# A nanobody against a Tse2 toxin domain

The target is a Tse2 ADP-ribosyltransferase toxin domain-containing protein from Burkholderiales, possibly just one domain of it. The site spans an N-terminal helix, several strands and nearby loops.

Target: MTNELKRIYEREGKTPRYFDDEVPCELFRGQHPDEYKAQQFLLQPHPGYTRTNQQTGQTVTRLADVKVVERNGEQFVLGCRCTSGEYRGLSTFDKPVSWFKPSWFNFSIAAGTKLPPGLAVTKDGYNRMRNATHYTIAPKDDMPLGLFLQTLKVLADQARFIGK

Starting nanobody: QVQLVESGGRLVQTGGSLRLSCAASGDITSDYIMGWFRQAPGKEREFVAAISLGTGRTYYADSVAGRFTISRDNAKNTVALQMNSLKPEDTAIYYCAAFAIRYGRIDEIYWGQGTQVTVSS

The two are predicted to dock like this:
């Protein structure tokens, strides 16, 4: 990311309120049924990709769910307290995604669930199209990618299957 | 889904001027930023300029500051890039881009097809 693009993020973005002890309200996340074959909530970040509309030639870049940097040959995810770049994380809402993604399964994490060490939840803002508030599950501070993924599994084990 | 259509790229001489235009359609809202990136052969796509549709704040790469001006048309969802004092190193395919900073981050960047700008010496 160029310095100018980083400056845009810093000026137009908002510093999020974060919670580092427990989940602040019941949070919902959808999972595609193809990823539920082992009957597990996977709570995993998705990679980035670029797709092109073959008829128009126009492209869309979907950015990865987490910002990963390399330090001494090891991959780190950027945390929500990172001062030098944008953080990212896994999206949740305070309402199910059923009417936006009607074929997807919903999972919930109950309000008051203890956050595994190293995770935080940020309250990001109200989404008018979804009539729901967006929250992000993210590393609190920069941390090794492998540890982050394992920590997410600990949290995912506490989720409840809701269905469609 | 957002669709972007650029226009205005052509051949100009060093020192000349050129105006690019970009029209956006689809699900674009005031939390979007629209702007321009460029890509020369063999190089990575680089940021040029952007404008926030909500605040009107403008941003410029250091290499174009003072020479290029991004503006929003009276019709919403249309932006223009006025390029003055053009140099051979400005030669590139210019891509219109649109993205929102939602939830403290940029999730998706929509790109136009690109328009070629060539600056001859």
């Amino acid at each position: 990311m160029t310095n100018e693009l980083k400056r845009i993020y810093e000026r137009e973005g908002k510093t999020p309120r974060y919670f580092d002890d427990e989940v602040p309200c019941e949070l919902f996340r959808g999972q595609h049924p193809d990823e539920y074959k082992a009957q597990q909530f996977l709570l995993q970040p998705h990679p980035g990709y670029t797709r092109t509309n073959q008829q128009t030639g126009q492209t869309v870049t979907r950015l990865a769910d987490v910002k990963v940097v390399e330090r001494n040959g090891e991959q780190f995810v950027l945390g929500c307290r990172c001062t030098s770049g944008e953080y990212r994380g896994l999206s949740t809402f305070d309402k199910p995604v059923s009417w936006f993604k009607p074929s997807w399964f919903n999972f919930s994490i109950a309000a008051g669930t203890k956050l595994p060490p190293g995770l935080a939840v940020t309250k990001d803002g109200y989404n008018r199209m979804r009539n729901a508030t967006h929250y992000t599950i993210a590393p609190k501070d920069d941390m090794p990618l492998g540890l982050f993924l394992q920590t997410l599994k600990v949290l995912a084990d506490q989720a409840r299957f809701i269905g469609k | 889904q957002v669709q972007l259509v650029e226009s205005g790229g052509r051949l100009v001489q060093t020192g000349g001027s050129l105006r690019l235009s970009c029209a956006a359609s689809g699900d674009i809202t005031s939390d979007y930023i629209m702007g321009w990136f460029r890509q020369a052969p063999g190089k990575e796509r680089e940021f040029v300029a952007a404008i926030s549709l909500g605040t009107g704040r403008t941003y410029y790469a250091d290499s174009v500051a003072g020479r290029f001006t991004i503006s929003r048309d009276n019709a919403k969802n249309t932006v223009a890039l006025q390029m003055n004092s053009l140099k051979p190193e400005d030669t590139a395919i210019y891509y219109c881009a649109a993205f929102a900073i939602r939830y403290g981050r940029i999730d998706e960047i929509y790109w136009g097809q690109g328009t070629q700008v060539t600056v001859s010496s």

All structures and binding outcomes here are computed, and none comes from an assay. Numbering runs sequentially along each chain, without an antibody scheme. Every substitution is in the binder, and each mutant is compared with the baseline, the best design so far.

## The helix and the strand edge

Problem: Hypothetically, would S to K at position 52 make binding worse or better?

Solution: Better, by prediction. In CDR2, S52 hydrogen-bonds to E12 on the target helix. Lysine packs against that glutamate and forms a salt bridge, so charge pairing probably explains the gain. K52 joins the baseline.

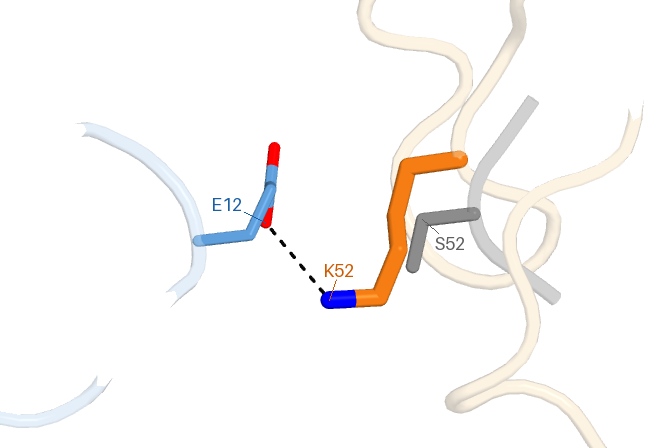
S to K at position 52 beside target E12, with the old side chain gray, the new orange and target residues blue. Dashes in these pictures mark polar contacts in a single prediction; the text goes by what most predictions agree on, which may be fewer bonds.

Problem: Does I to Q at position 109 compromise recognition?

Solution: Yes, severely, in the model. I109, in CDR3, pairs backbone to backbone with target T61. With glutamine, no reliable binding pose emerges.

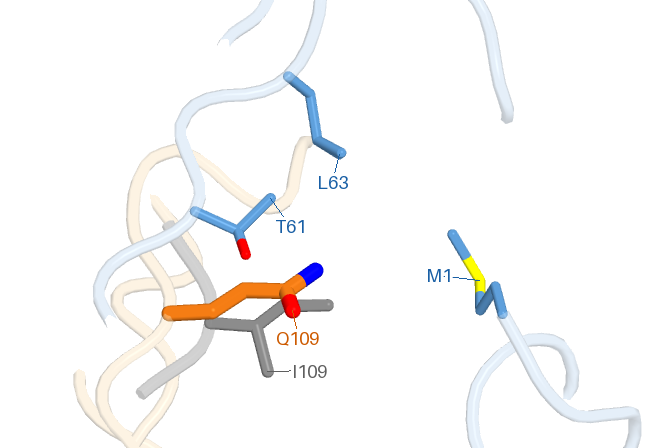
I to Q at position 109, with target M1, T61 and L63.

Problem: Is I to S at position 109 a favourable change?

Solution: No, it is predicted to be very unfavourable. Again the complex cannot be placed with confidence. Isoleucine's greasy, branched side chain may support the strand pairing in a way these polar ones cannot.

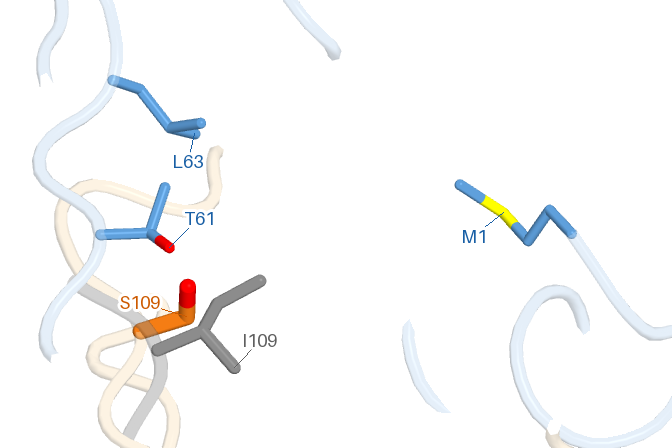
I to S at position 109, with target M1, T61 and L63.

## CDR3 and the surrounding surface

Problem: Would R to S at position 105 weaken or strengthen binding?

Solution: Weaken it, the prediction says. R105 lies against target R88, despite their like charges, and hydrogen-bonds to target S91 and T136. Serine, probably too short, keeps only the packing. Binder I106 and D107 also lose their bonds to R88.

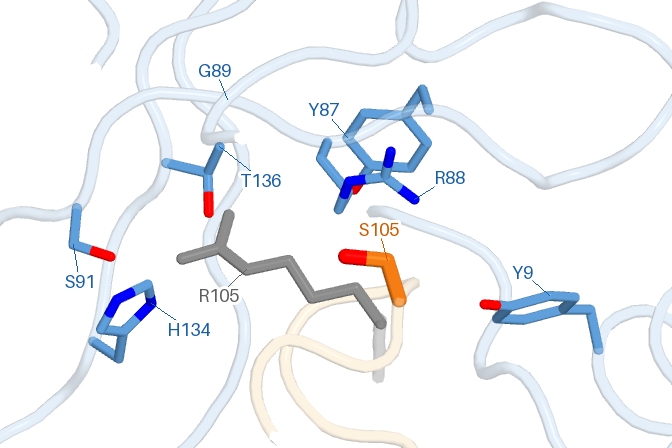
R to S at position 105, with target R88, S91 and T136.

Problem: Do I to M at position 101 and R to E at position 102 compromise recognition?

Solution: No, predicted recognition improves. Methionine covers target I8, Y9 and E12 as isoleucine does, and neither residue at 102 makes lasting contact. Binder R105 gives up target S91 and its charge clash with R88, gaining Y87 and a salt bridge to D124. That rearrangement may be the benefit, though neither substitution can be credited alone. Both are carried forward.

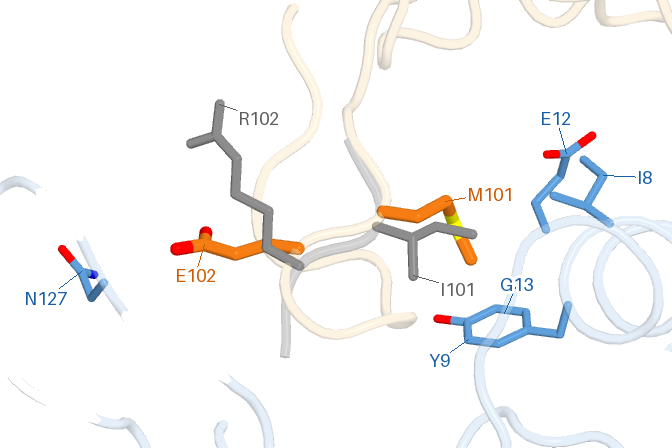
I to M at position 101 and R to E at position 102, with target I8, Y9 and E12.

Problem: Is it favourable to combine Y to M at position 32, A to R at 100, D to Y at 107 and E to D at 108?

Solution: Yes, by prediction. Positions 32 and 100 have no steady hold on the target before or after. Y107 trades aspartate's salt bridges to target R62 and R88 for packing on R62, keeping the backbone pairing with L63. Position 108 moves its salt bridge from target R51 to R62, which now has both a ring and an acid beside it. The individual effects are unresolved, and all four enter the baseline.

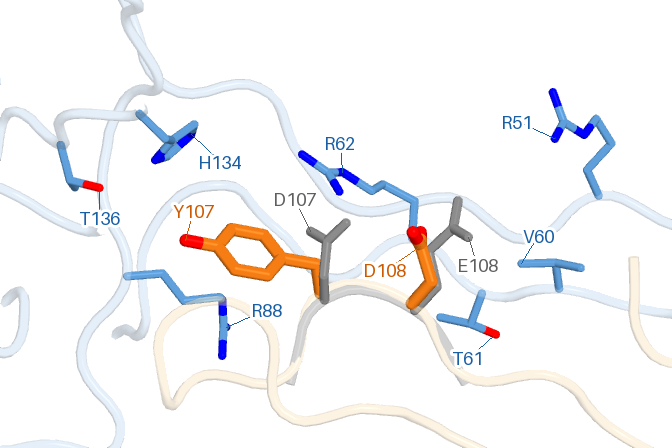
D to Y at position 107 and E to D at position 108, with target R51, R62 and R88.

Problem: Would Y to N at position 103 with G to A at 104 make binding worse or better?

Solution: Worse, as modelled. Asparagine keeps tyrosine's contacts with target N127 and H134 but loses D124 and G125. Position 104 only grazes the target either way, and binder R105 loses its bond to target T136. The missing ring may matter, but alanine could also strain the loop.

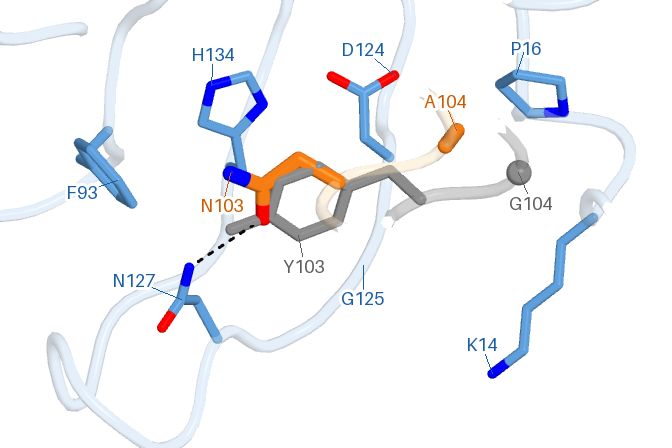
Y to N at position 103 and G to A at position 104, with target K14, D124, N127 and H134.

## The strand pairing and its neighbours

Problem: Does I to K at position 109 compromise recognition?

Solution: Yes, heavily, by prediction. The backbone pairing with target T61 survives, but binder F37 and W111 lose target M1, and W111 also loses V60. A charge here may disturb the neighbouring hydrophobic packing.

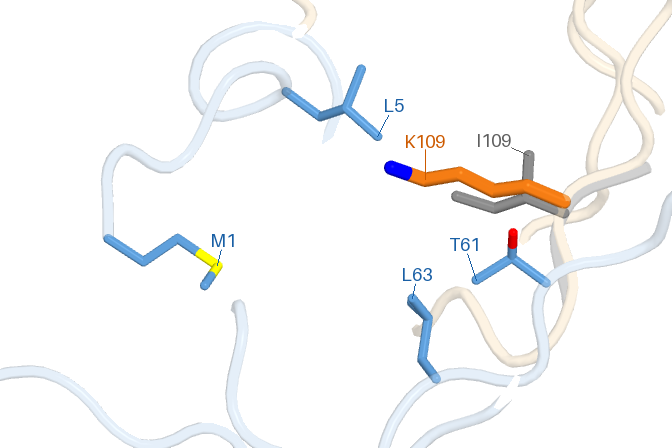
I to K at position 109, with target M1, L5, T61 and L63.

Problem: Is Y to F at position 107 favourable?

Solution: It is predicted to be about neutral. Phenylalanine still rests on target R62 and pairs with L63, suggesting the hydroxyl is dispensable. Binder R105 loses its hydrogen bond to target Y87 at no evident cost. The baseline keeps Y107.

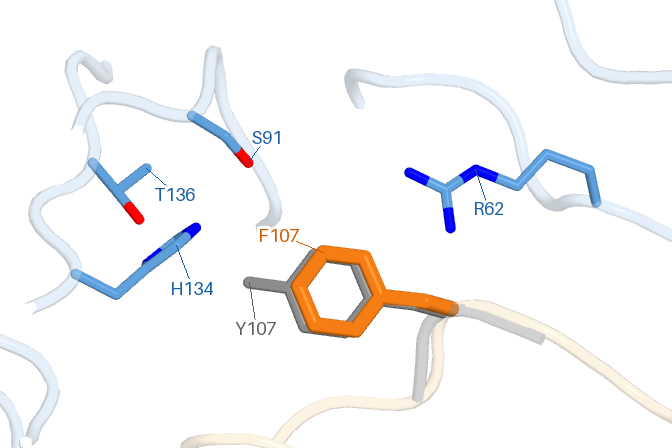
Y to F at position 107, with target R62 and H134.

Problem: Would Y to F at position 59, F to W at 99, and I to V at both 106 and 109 help or harm binding?

Solution: They are predicted to harm it greatly. F59 keeps target I8 but loses R7, R11 and the hydrogen bond to E12, while binder I33 and K52 also lose E12. W99 adds target L5, V106 lets go of Y9, and V109 still pairs with T61. A loosened grip on the helix is the likely cause, with no single substitution isolated.

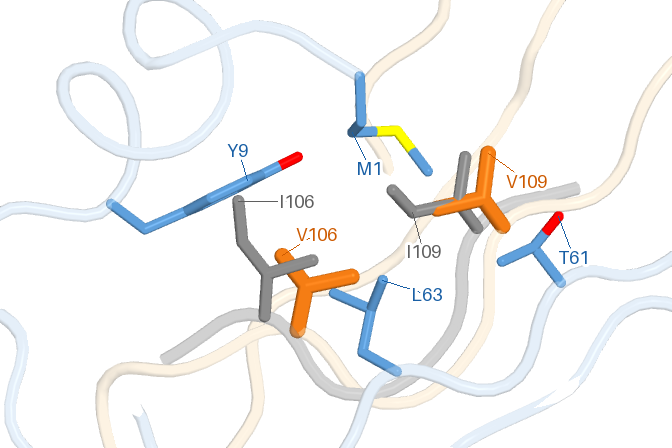
I to V at positions 106 and 109, with target M1, Y9, T61 and L63.

Problem: Do R to S at position 57, Y to E at 103, Y to T at 107 and I to Q at 109 compromise recognition?

Solution: Yes, drastically, and the model finds no dependable pose. The mutant removes R57's salt bridge to target E12 and puts an acid where Y103 meets target D124. Q109 has already abolished a reliable pose alone, so the others cannot be judged.

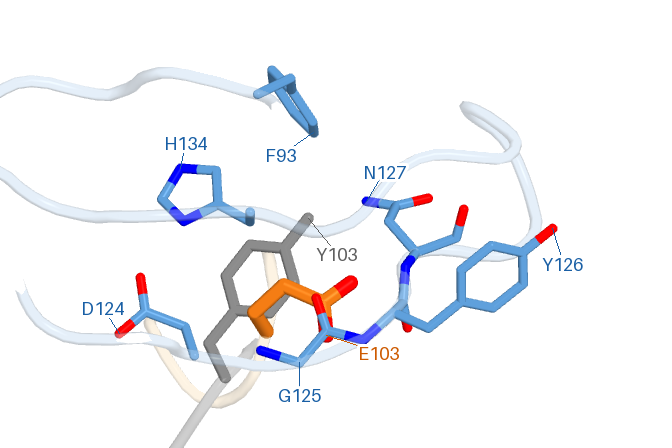
Y to E at position 103, with target D124, N127 and H134.

Problem: Is D to P at position 108 favourable?

Solution: No, it is computed to be strongly unfavourable. The salt bridge to target R62 disappears, and proline merely brushes V60, T61 and R62. Its rigid ring may also distort the backbone beside the strand pairing.

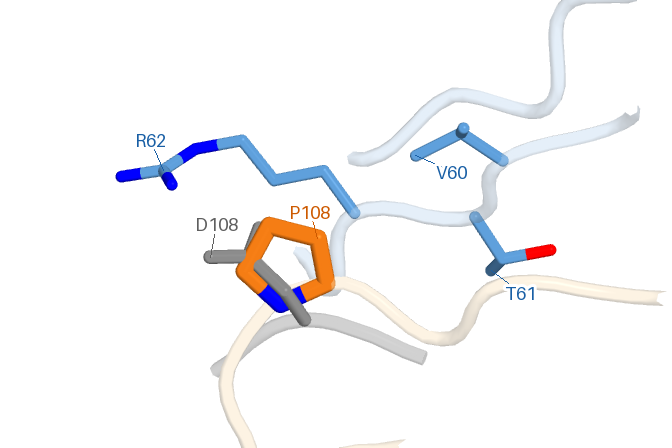
D to P at position 108, with target V60, T61 and R62.

## The CDRs across the site

Problem: Would I to N at position 33, R to Y at 105, Y to W at 107 and Y to K at 110 make binding worse or better?

Solution: Far worse, by prediction, with no trustworthy pose. In the baseline, I33 touches target E12, Y107 rests on R62, Y110 covers V60 and R105 bridges to D124. Losing that bridge could contribute, but the effects cannot be separated.

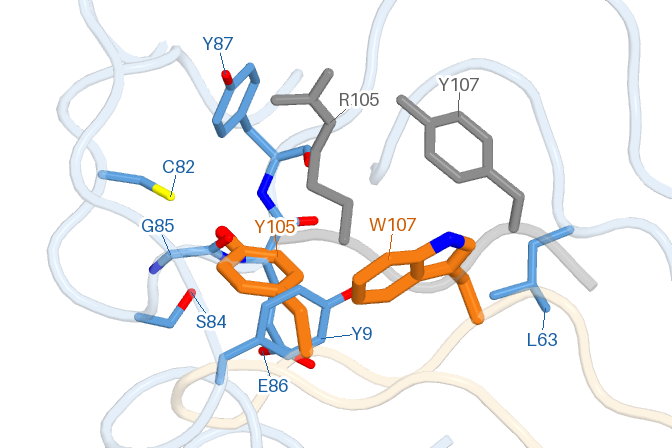
R to Y at position 105 and Y to W at position 107, overlaid on the baseline's pose near target Y9, L63 and Y87.

Problem: Does Y to V at position 103 compromise recognition?

Solution: Yes, badly, in the model. Valine touches only target D124, losing G125, H134 and the hydrogen bond to N127, and binder R105 leaves target Y87. This patch seems to want tyrosine's reach, flat face and polar tip.

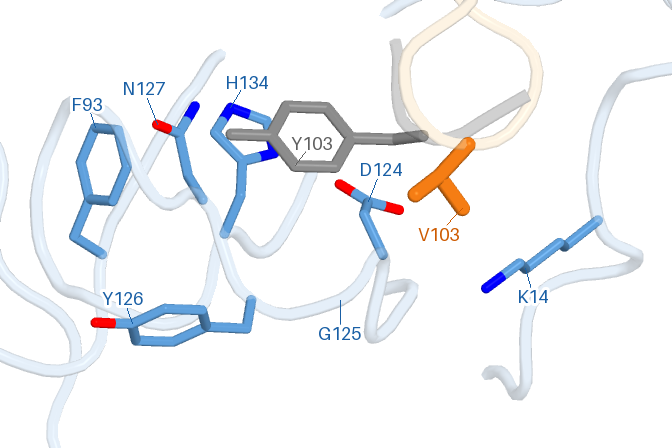
Y to V at position 103, with target D124, G125, N127 and H134.

Problem: Is I to W at position 109 favourable?

Solution: No, the prediction is much worse. Where isoleucine pairs with target T61, tryptophan yields no convincing pose. Hydrophobicity alone seems insufficient, so shape probably matters too.

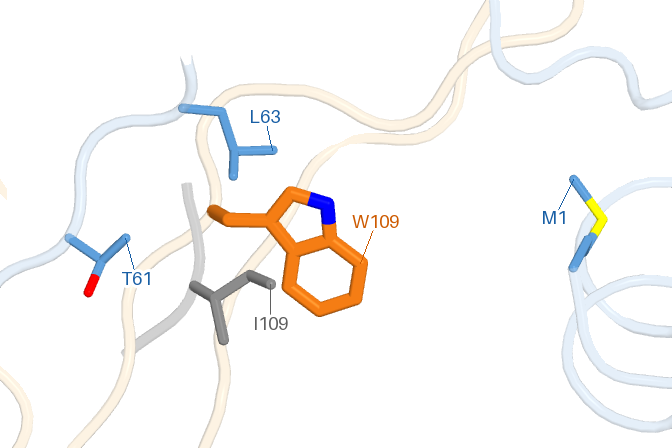
I to W at position 109, with target M1, T61 and L63.

Problem: Would G to I at position 104, Y to W at 107, D to G at 108 and Y to F at 110 weaken or strengthen binding?

Solution: Predicted binding weakens greatly. I104 gains packing on target K14 and Y87, W107 moves from R62 to H134, and F110 stays on V60. G108 forfeits the R62 salt bridge, while binder Y103 loses target N127 and H134. The new packing apparently cannot repay these losses.

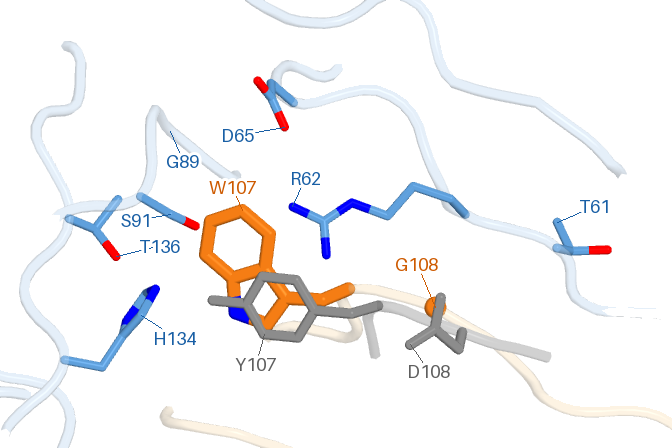
Y to W at position 107 and D to G at position 108, with target R62 and H134.

Problem: Do K to N at position 52 and M, I and I to Y at 101, 106 and 109, respectively, compromise recognition?

Solution: Yes, sharply, with no credible pose predicted. Asparagine cannot keep the salt bridge to target E12, and the tyrosines may crowd target Y9 and the T61 pairing. No one substitution can be blamed.

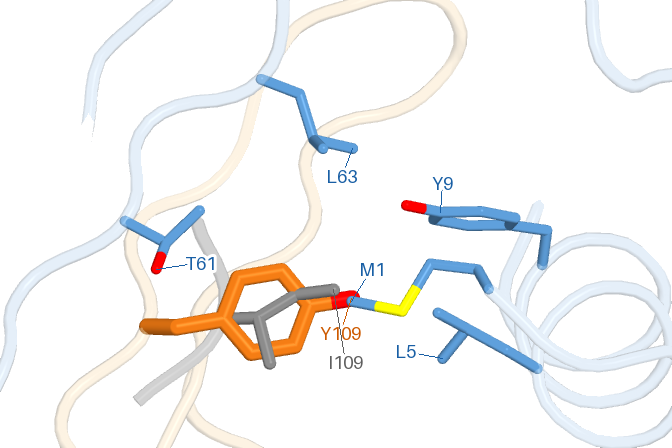
I to Y at position 109, with target M1, Y9, T61 and L63.

## What the target wants

The best design carries M32, K52, R100, M101, E102, Y107 and D108. It is predicted to bind far better than the start, with a confidently modelled interface.

Final nanobody: QVQLVESGGRLVQTGGSLRLSCAASGDITSDMIMGWFRQAPGKEREFVAAIKLGTGRTYYADSVAGRFTISRDNAKNTVALQMNSLKPEDTAIYYCAAFRMEYGRIYDIYWGQGTQVTVSS

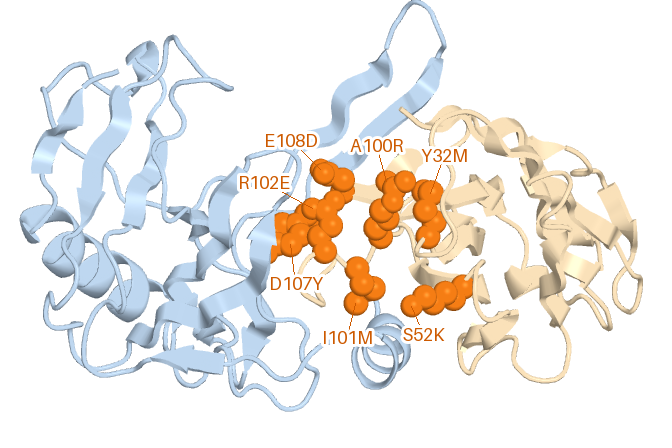
The final complex, target pale blue and binder pale orange, with side chains that differ from the start as orange spheres.

On the target helix, the predictions favor surrounding E12 with positive K52 and R57 and the hydrogen-bonding Y59, while hydrophobic F47, F99, M101 and I106 cover target I8 and Y9. Along target T59 to L63, they favor backbone pairing through binder positions 107, 109 and 111, with an aromatic ring at 107 and an acid at 108 facing target R62. Near target D124, they favor tyrosine at 103 and arginine at 105.

They argue against shortening 103 or 105, placing proline at 108, or replacing I109, where every mutant tried fares far worse even when the backbone pairing persists.